Biochemist: What surface does this nanobody cover on its target, the Filamentation induced by cAMP protein Fic-like C-terminal domain-containing protein?

The target is: MIDEVTAVEGAPDVTDQVGTKQGLSKEQVDLLQTCVEEAPITRLMNVAGRSNRTKFRAAVLNPLLDSGLIEMTQPDSPRSPTQKYRLTALGKQILAKNKG

The starting binder is: QVQLVESGGGLVQAGGSLRLSCAASGRTSIIRAMGWFRQAQGKEREFVATIILALGITYYTNSVKGRFTISRDDATNTVYLQMNSLKPEDTAIYYCAAAEKVTLETITSVPGYDYWGQGTQVTVSS

Computed backbone of the complex, before any changes:
């Protein structure tokens, strides 16, 4: 279990398994790469080629947030006009696994 | 409130297979990950496997990699643990758990999970 994972500093030695397929789409990878630096929603929408903010939040942004791959820089003010998004530690791990 | 109900436990010979199910009900829209933990007699509850629901990203403890598979039914709030090549060391009470928040540090830890089922016994005889 976690006590069987000896080399992971605050993170478990876990991987995707053969029977469970999870590949990030090119759009998701591009957005994660953009979040290596903090990025506002307008930049994320531009990278994704999306112009409808409400649909972008629901279909693209929220799944990344809900999965814990990105986080708000201002979590107490979700709709702040200065809100930005950045990779979490989990997001960095997942991005690294998906880079060629 | 979220309620979790496990099923599928039982007695099986070493080398055998079992499939556990966990059905979630209640305010399931707040759940971000669902997973399985187990507790052998005299030991602490330990992480087995989890799935991050929005993107289907899975994690396993090393001792079960290649033998256990976590999956979910997209049409329901149900996750499964397919356990193959079972060993006596897998004998434990298996608990379904659900988390409202996902971080790298908490996804495999007991404190990271907010809701727990009652557990289902899995016994693997030699």
């Amino acid at each position: 279990m976690i006590d069987e994972v000896t080399a992971v500093e605050g993170a478990p030695d876990v991987t995707d398994q053969v029977g469970t397929k999870q590949g990030l789409s090119k759009e998701q990878v591009d957005l994660l790469q953009t979040c290596v630096e903090e990025a506002p929603i307008t930049r994320l929408m531009n990278v994704a080629g999306r112009s409808n903010r409400t649909k972008f939040r629901a279909a693209v942004l929220n799944p990344l947030l809900d999965s814990g791959l990105i986080e708000m820089t201002q979590p107490d003010s979700p709709r702040s006009p200065t809100q930005k998004y950045r990779l979490t530690a989990l997001g960095k791990q997942i991005l690294a696994k998906n880079k060629g | 409130q979220v309620q979790l109900v496990e099923s599928g436990g039982g007695l099986v010979q070493a080398g055998g297979s079992l499939r556990l199910s966990c059905a979630a009900s209640g305010r399931t829209s707040i759940i971000r990950a669902m997973g399985w933990f187990r507790q052998a007699q005299g030991k602490e509850r330990e992480f087995v496997a989890t799935i991050i629901l929005a993107l289907g990203i899975t994690y396993y403890t090393n001792s079960v990699k290649g033998r256990f598979t976590i999956s979910r039914d997209d049409a329901t709030n149900t996750v499964y643990l397919q356990m193959n090549s079972l060993k006596p060391e897998d004998t434990a009470i298996y608990y379904c758990a659900a988390a409202e928040k996902v971080t790298l540090e908490t996804i495999t830890s007991v404190p990271g999970y907010d809701y727990w089922g009652q557990g289902t016994q899995v016994t693997v005889s030699s």

Structural biologist: Mainly two helical patches, around target Ser67 and Leu90, and a loop around Pro12. Numbering is sequential along each chain, not by an antibody scheme. Nothing here has been made or assayed; structures and binding effects alike are predictions.

Biochemist: Binder Leu55, in CDR2, touches target Ser67, and Leu104, in CDR3, touches target Ala89 and Leu90. My budget only covers improvements. Does Leu55→Ile with Leu104→Phe qualify?

Structural biologist: It doesn't; predicted binding falls sharply. The candidate finds no reliable placement, and I can't separate the substitutions' effects.

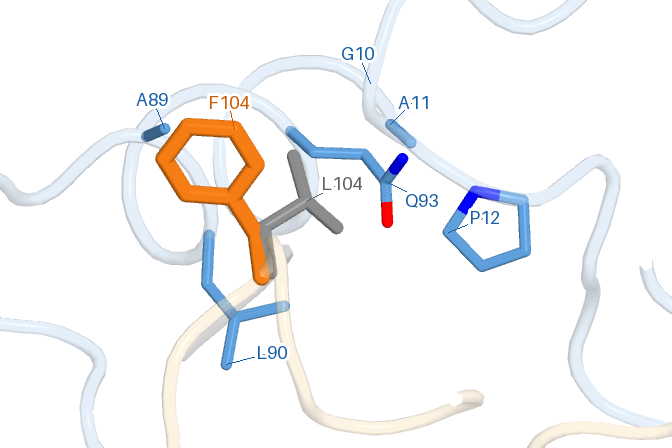
Leu104→Phe near target Ala89 and Leu90, overlaid on the earlier pose, with the old side chain gray, the new orange and the target blue. In every panel, a dashed line is a polar contact in that particular model; the discussion ignores those that don't recur across predictions.

Biochemist: CDR2's Ala54 rests on target Pro63. With Ala54→Pro and Leu104→Phe as the only differences, would binding stay the same?

Structural biologist: No, it is predicted to drop steeply. Proline adds target Asp66 and Ser67, and phenylalanine adds Gln93, but the binder shifts and its Val102 leaves Ser67. Either could be responsible.

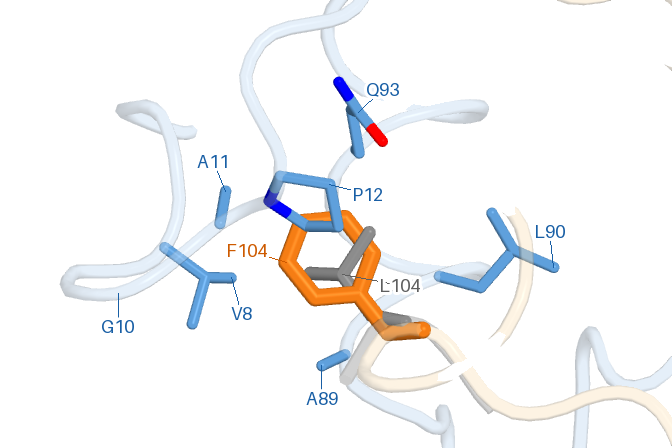
Leu104→Phe beside target Ala89, Leu90 and Gln93.

Biochemist: CDR2's Tyr59 packs against target Val14 and Leu90 and hydrogen-bonds to Gln93. Should I worry about Tyr59→Ile with Leu104→Tyr?

Structural biologist: Yes, binding is predicted to worsen. Isoleucine keeps only Val14, while the new tyrosine adds Val14 and Gln93. No candidate with a ring at 104 has helped, though none isolates it.

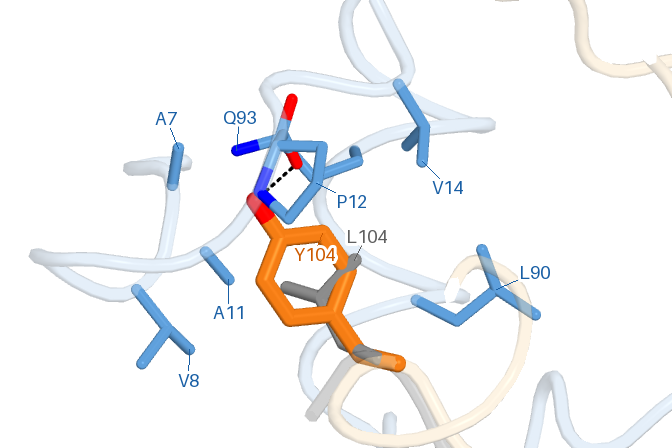
Leu104→Tyr with target Val14, Leu90 and Gln93.

Biochemist: CDR3's Thr108 lies against target Pro12. Would binding suffer with Thr108→Lys?

Structural biologist: No, it is expected to hold steady. The binder moves and lysine merely grazes target Val14, so the Pro12 contact seems dispensable.

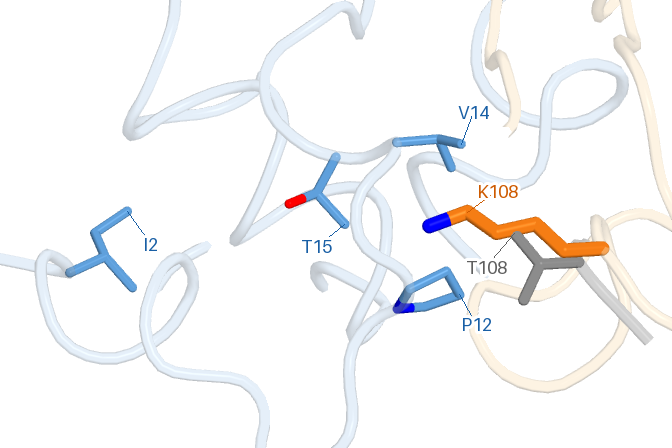
Thr108→Lys near target Pro12 and Val14.

Biochemist: Would you keep or drop Leu104→Val alone, at that Ala89 and Leu90 contact?

Structural biologist: Drop it; predicted binding suffers badly. Valine retains both partners in a shifted pose, and binder Lys65 reaches target Thr15. The contacts don't explain the loss.

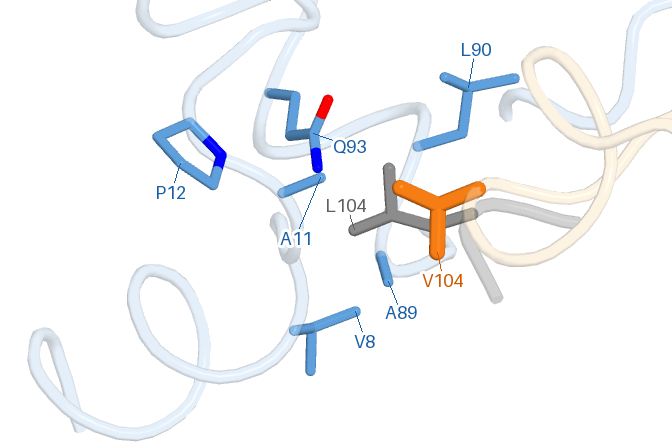
Leu104→Val facing target Ala89 and Leu90.

Biochemist: Is Leu55→Phe, against target Ser67, an upgrade or a downgrade?

Structural biologist: A large predicted downgrade. The ring adds target Leu24, Gln28, Pro63, Leu64 and Leu69, but binder Ile57 loses Leu69. Accommodating the bulk probably displaces the loop.

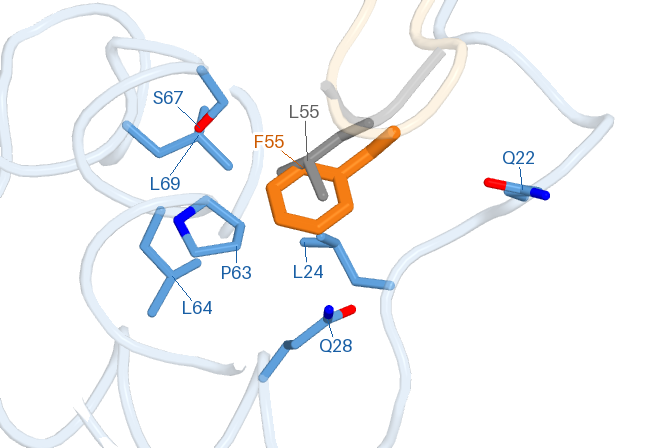
Leu55→Phe among target Leu24, Pro63, Leu64 and Ser67.

Biochemist: Does Ile57→Tyr, at that CDR2 contact with target Leu69, earn a place in my budget?

Structural biologist: No; computed binding plunges, and no dependable pose emerges. A large polar ring may fit poorly where isoleucine met leucine.

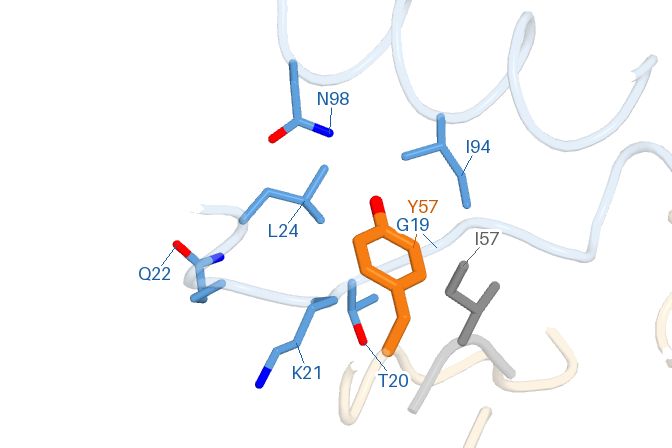
Ile57→Tyr near target Gln22, Leu24 and Ile94.

Biochemist: In CDR2, Gly56 brushes target Thr20 and Lys21, and Thr58 brushes Gln17 and Thr20. Would Gly56→Tyr with Thr58→Asn leave binding unchanged?

Structural biologist: No, it is predicted to decrease. The pose shifts, tyrosine finds no lasting partner, and asparagine only skims target Gly19 through Lys21. Losing glycine's flexibility might contribute.

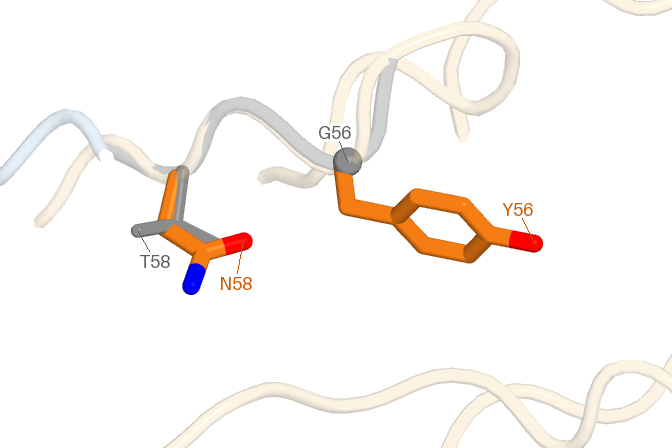
Gly56→Tyr and Thr58→Asn, with the old binder overlaid on the new pose and no target residue near enough to draw.

Biochemist: CDR2's Ile52 contacts target Ser67. Might Ile52→Val wreck binding, paired with Tyr59→Asp at the Val14, Leu90 and Gln93 contact?

Structural biologist: The prediction does worsen. Valine keeps Ser67, but the binder shifts and aspartate loses tyrosine's contacts, sitting near target Asp13. Charge repulsion is plausible, though unproven in a pair.

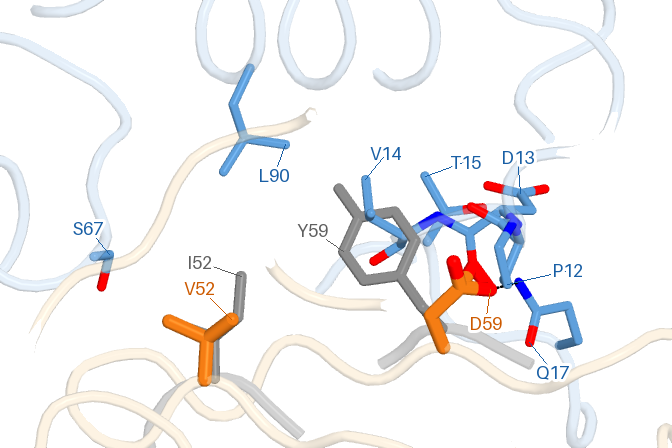
Ile52→Val and Tyr59→Asp with target Ser67, Asp13 and Val14.

Biochemist: Would binding suffer if Tyr59→Leu alone replaced that ring and its hydrogen bond?

Structural biologist: No, predicted binding actually improves, making this the running best. Leucine keeps only target Val14, but binder Phe47 gains Pro12 and binder Val102 gains Gly68. The smaller hydrophobic side chain may let the binder settle better.

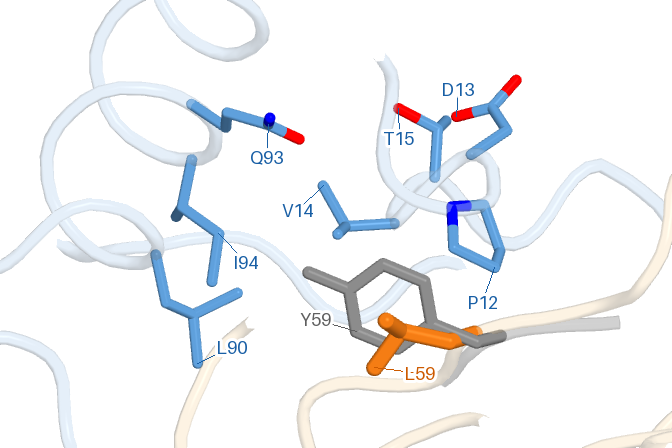
Tyr59→Leu near target Val14, Leu90 and Gln93.

Biochemist: Binder Leu104 now touches target Ala89, Leu90 and Gln93; CDR3's Pro111 has no stable partner. Keep or drop Leu104→Val with Pro111→Ser?

Structural biologist: Drop it; modelled binding declines. Valine trades Gln93 for Val14, serine stays unengaged, and binder Glu105 replaces Phe47 on target Pro12 as the pose moves. The cause is unclear.

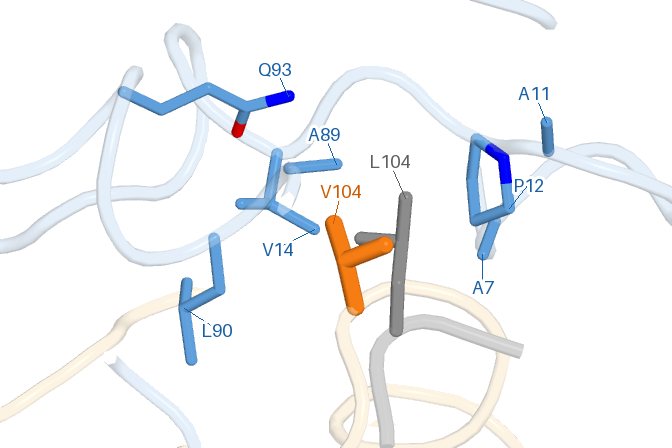
Leu104→Val with target Val14, Ala89 and Leu90.

Biochemist: CDR3's Val102 sits on target Ser67 and Gly68. Is Val102→Glu an upgrade or a downgrade?

Structural biologist: A severe predicted downgrade, with no trustworthy pose. Burying a carboxylate there, near target Asp66, is probably costly.

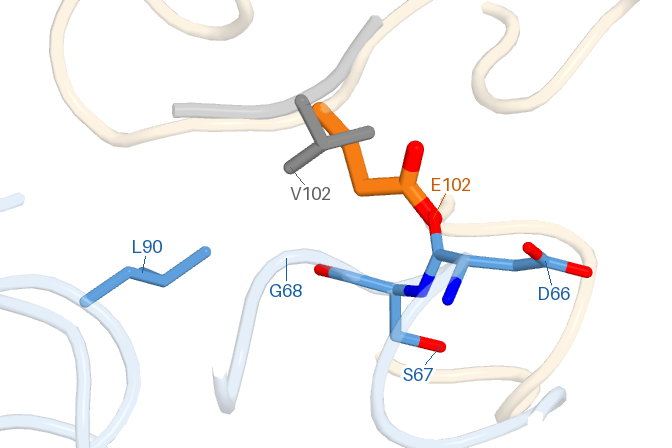
Val102→Glu overlaid on the earlier pose, by target Asp66, Ser67 and Gly68.

Biochemist: Binder Thr108 still touches target Pro12. Does Thr108→Asn qualify for my budget?

Structural biologist: It qualifies; predicted binding rises, and it joins Leu59 in the running best. Asparagine hydrogen-bonds to target Gln17. In the shifted pose, binder Thr58 and Tyr60 form backbone-to-backbone hydrogen bonds with target Gly19 and Gln17, and binder Leu59 gains Val18. That pairing likely outweighs binder Phe47 leaving Pro12.

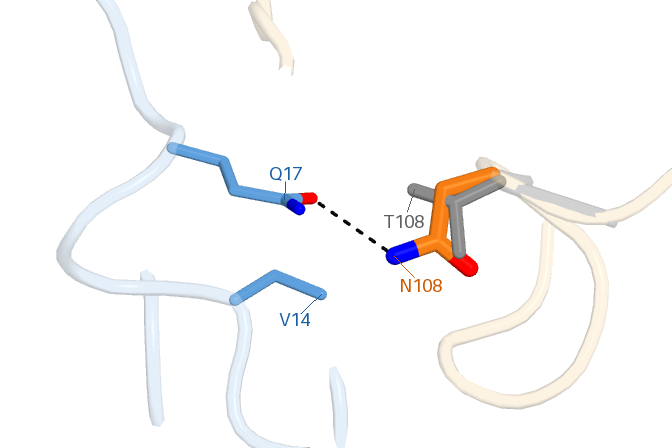
Thr108→Asn with target Val14 and Gln17, the old binder overlaid on the new pose.

Biochemist: If Ala54→Pro, against target Pro63, were the only difference from the running best, would binding hold?

Structural biologist: No, it is expected to weaken. Proline again adds Asp66 and Ser67, but the binder moves, breaking its Thr58's backbone bond and pulling its Leu59 off target Gln17 and Val18. Those losses apparently matter more.

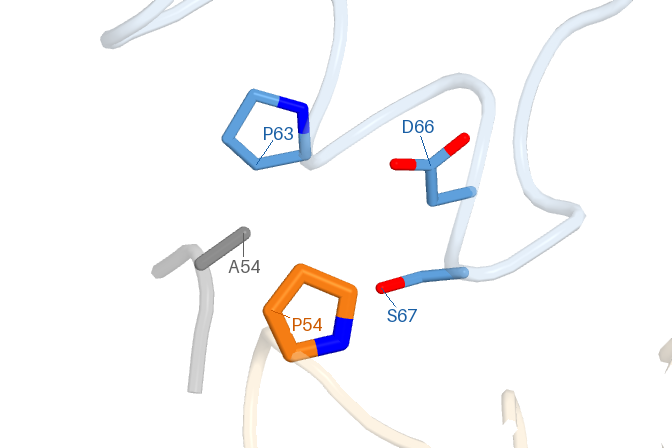
Ala54→Pro beside target Pro63, Asp66 and Ser67.

Biochemist: Binder Leu55 still touches target Ser67. Should Leu55→Phe worry me in this background?

Structural biologist: Yes, predicted binding is far worse. The ring leaves Ser67 for Leu24, Gln28, Pro63 and Leu64, and the same Thr58 and Leu59 contacts disappear. Again, bulk seems to unseat CDR2.

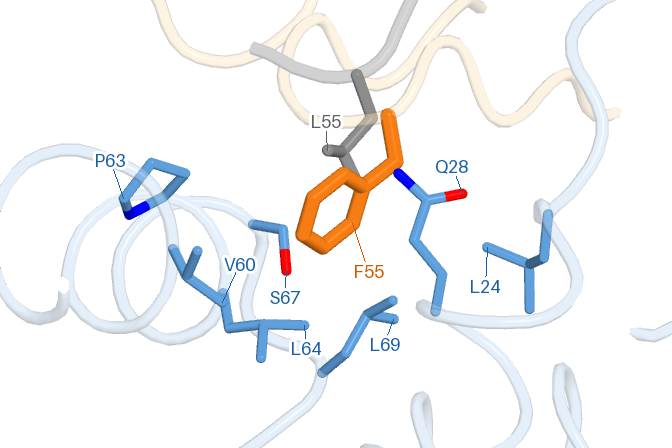
Leu55→Phe near target Leu24, Gln28, Pro63 and Leu64.

Biochemist: CDR1's Ile30 has no persistent contact, while binder Leu104 now meets target Pro12, Val14, Ala89, Leu90 and Gln93. Would binding suffer with Ile30→Ser and Leu104→Val?

Structural biologist: No, it is predicted to improve, so both enter the running best. Serine stays unengaged, and valine keeps Pro12, Val14 and Leu90. The contacts don't explain the gain. Valine fared poorly earlier, so the altered background or the serine may matter.

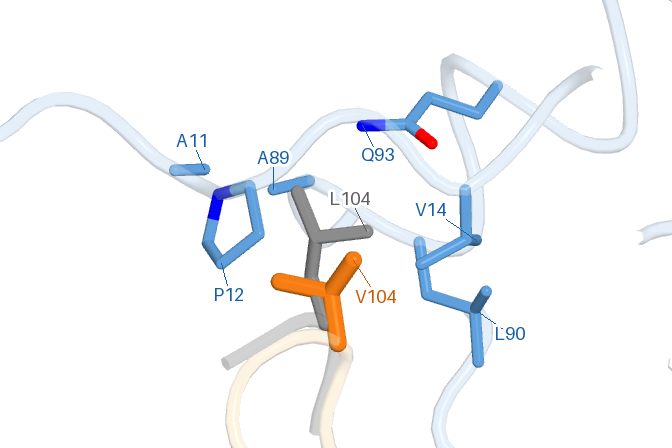
Leu104→Val with target Pro12, Val14 and Leu90.

Biochemist: Binder Thr58 bonds to target Gly19's backbone, and binder Val102 rests on Ser67 and Gly68. Keep or drop Thr58→Val with Val102→Thr?

Structural biologist: Drop it; computed binding falls a long way. The new threonine hydrogen-bonds to the Ser67 and Gly68 backbone, but position 58 loses its bond, as does binder Lys65 with target Val18. Loosening that loop may be the cost, though either substitution could cause it.

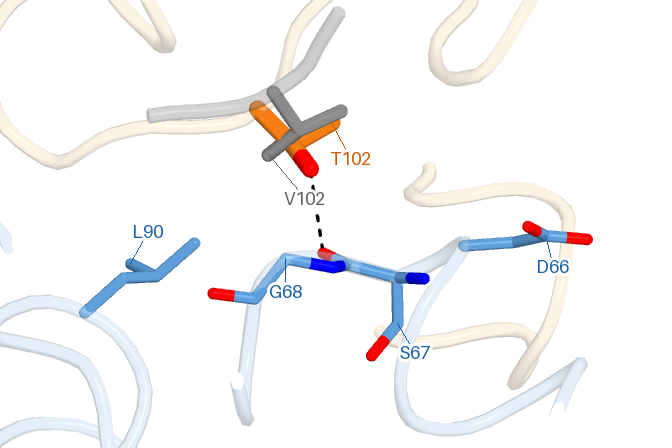
Val102→Thr beside target Ser67 and Gly68.

Biochemist: Binder Val104 packs against target Pro12, Val14 and Leu90. Is Val104→Glu an upgrade or a downgrade?

Structural biologist: A major predicted downgrade. Glutamate hydrogen-bonds to Gln93 and touches Ala89 and Leu90, but abandons Pro12 and Val14. The binder shifts, its Tyr60 leaving target Gly19 and its Lys65 leaving Val18. Charge probably suits this hydrophobic patch poorly.

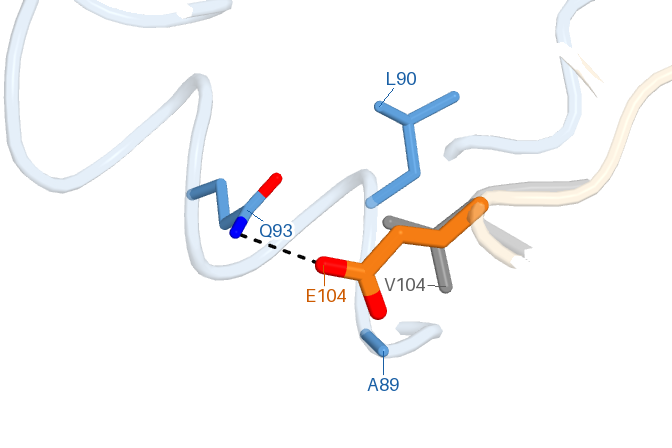
Val104→Glu with target Ala89, Leu90 and Gln93, the old binder overlaid on the new pose.

Biochemist: Which design comes out best overall?

Structural biologist: The one carrying Ile30→Ser, Tyr59→Leu, Leu104→Val and Thr108→Asn. It is predicted to bind far better than the start, with a confidently modelled interface.

Its sequence is: QVQLVESGGGLVQAGGSLRLSCAASGRTSSIRAMGWFRQAQGKEREFVATIILALGITLYTNSVKGRFTISRDDATNTVYLQMNSLKPEDTAIYYCAAAEKVTVETINSVPGYDYWGQGTQVTVSS

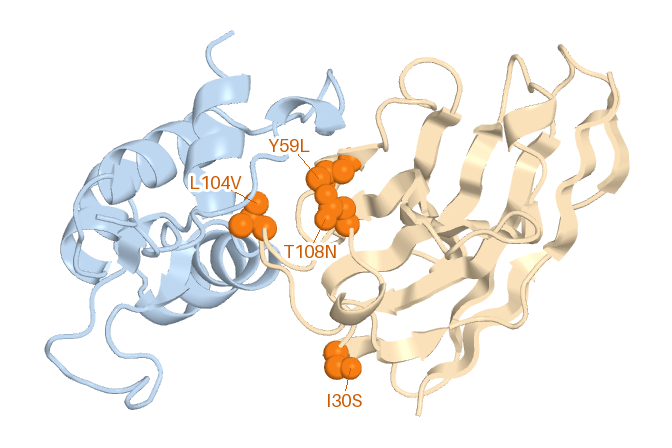
The final complex, target pale blue and binder pale orange, with side chains that differ from the start as orange spheres.

Biochemist: So what does this target want from a binder?

Structural biologist: The predictions favor compact, nonpolar side chains against the target's Pro63 to Leu69 stretch: binder Ile52, Ala54, Leu55, Ile57 and Val102. Beside them, binder Arg32, never varied, forms a salt bridge with target Asp66. Binder Leu59 and, in this background, Val104 provide aliphatic packing around target Val14, with Val104 reaching Pro12 and Leu90. The target's Gln17 to Gly19 segment favors hydrogen bonds, from the backbone of binder Thr58 and Tyr60 and from the short polar side chain of Asn108.

The predictions argue against aromatic bulk at binder positions 55 and 57, proline at 54, and glutamate at 102 or 104. Rings at 104 and aspartate at 59 look unfavorable too, though they appear only in pairs. Extra local contacts seem a poor trade whenever they pull the binder off that backbone pairing.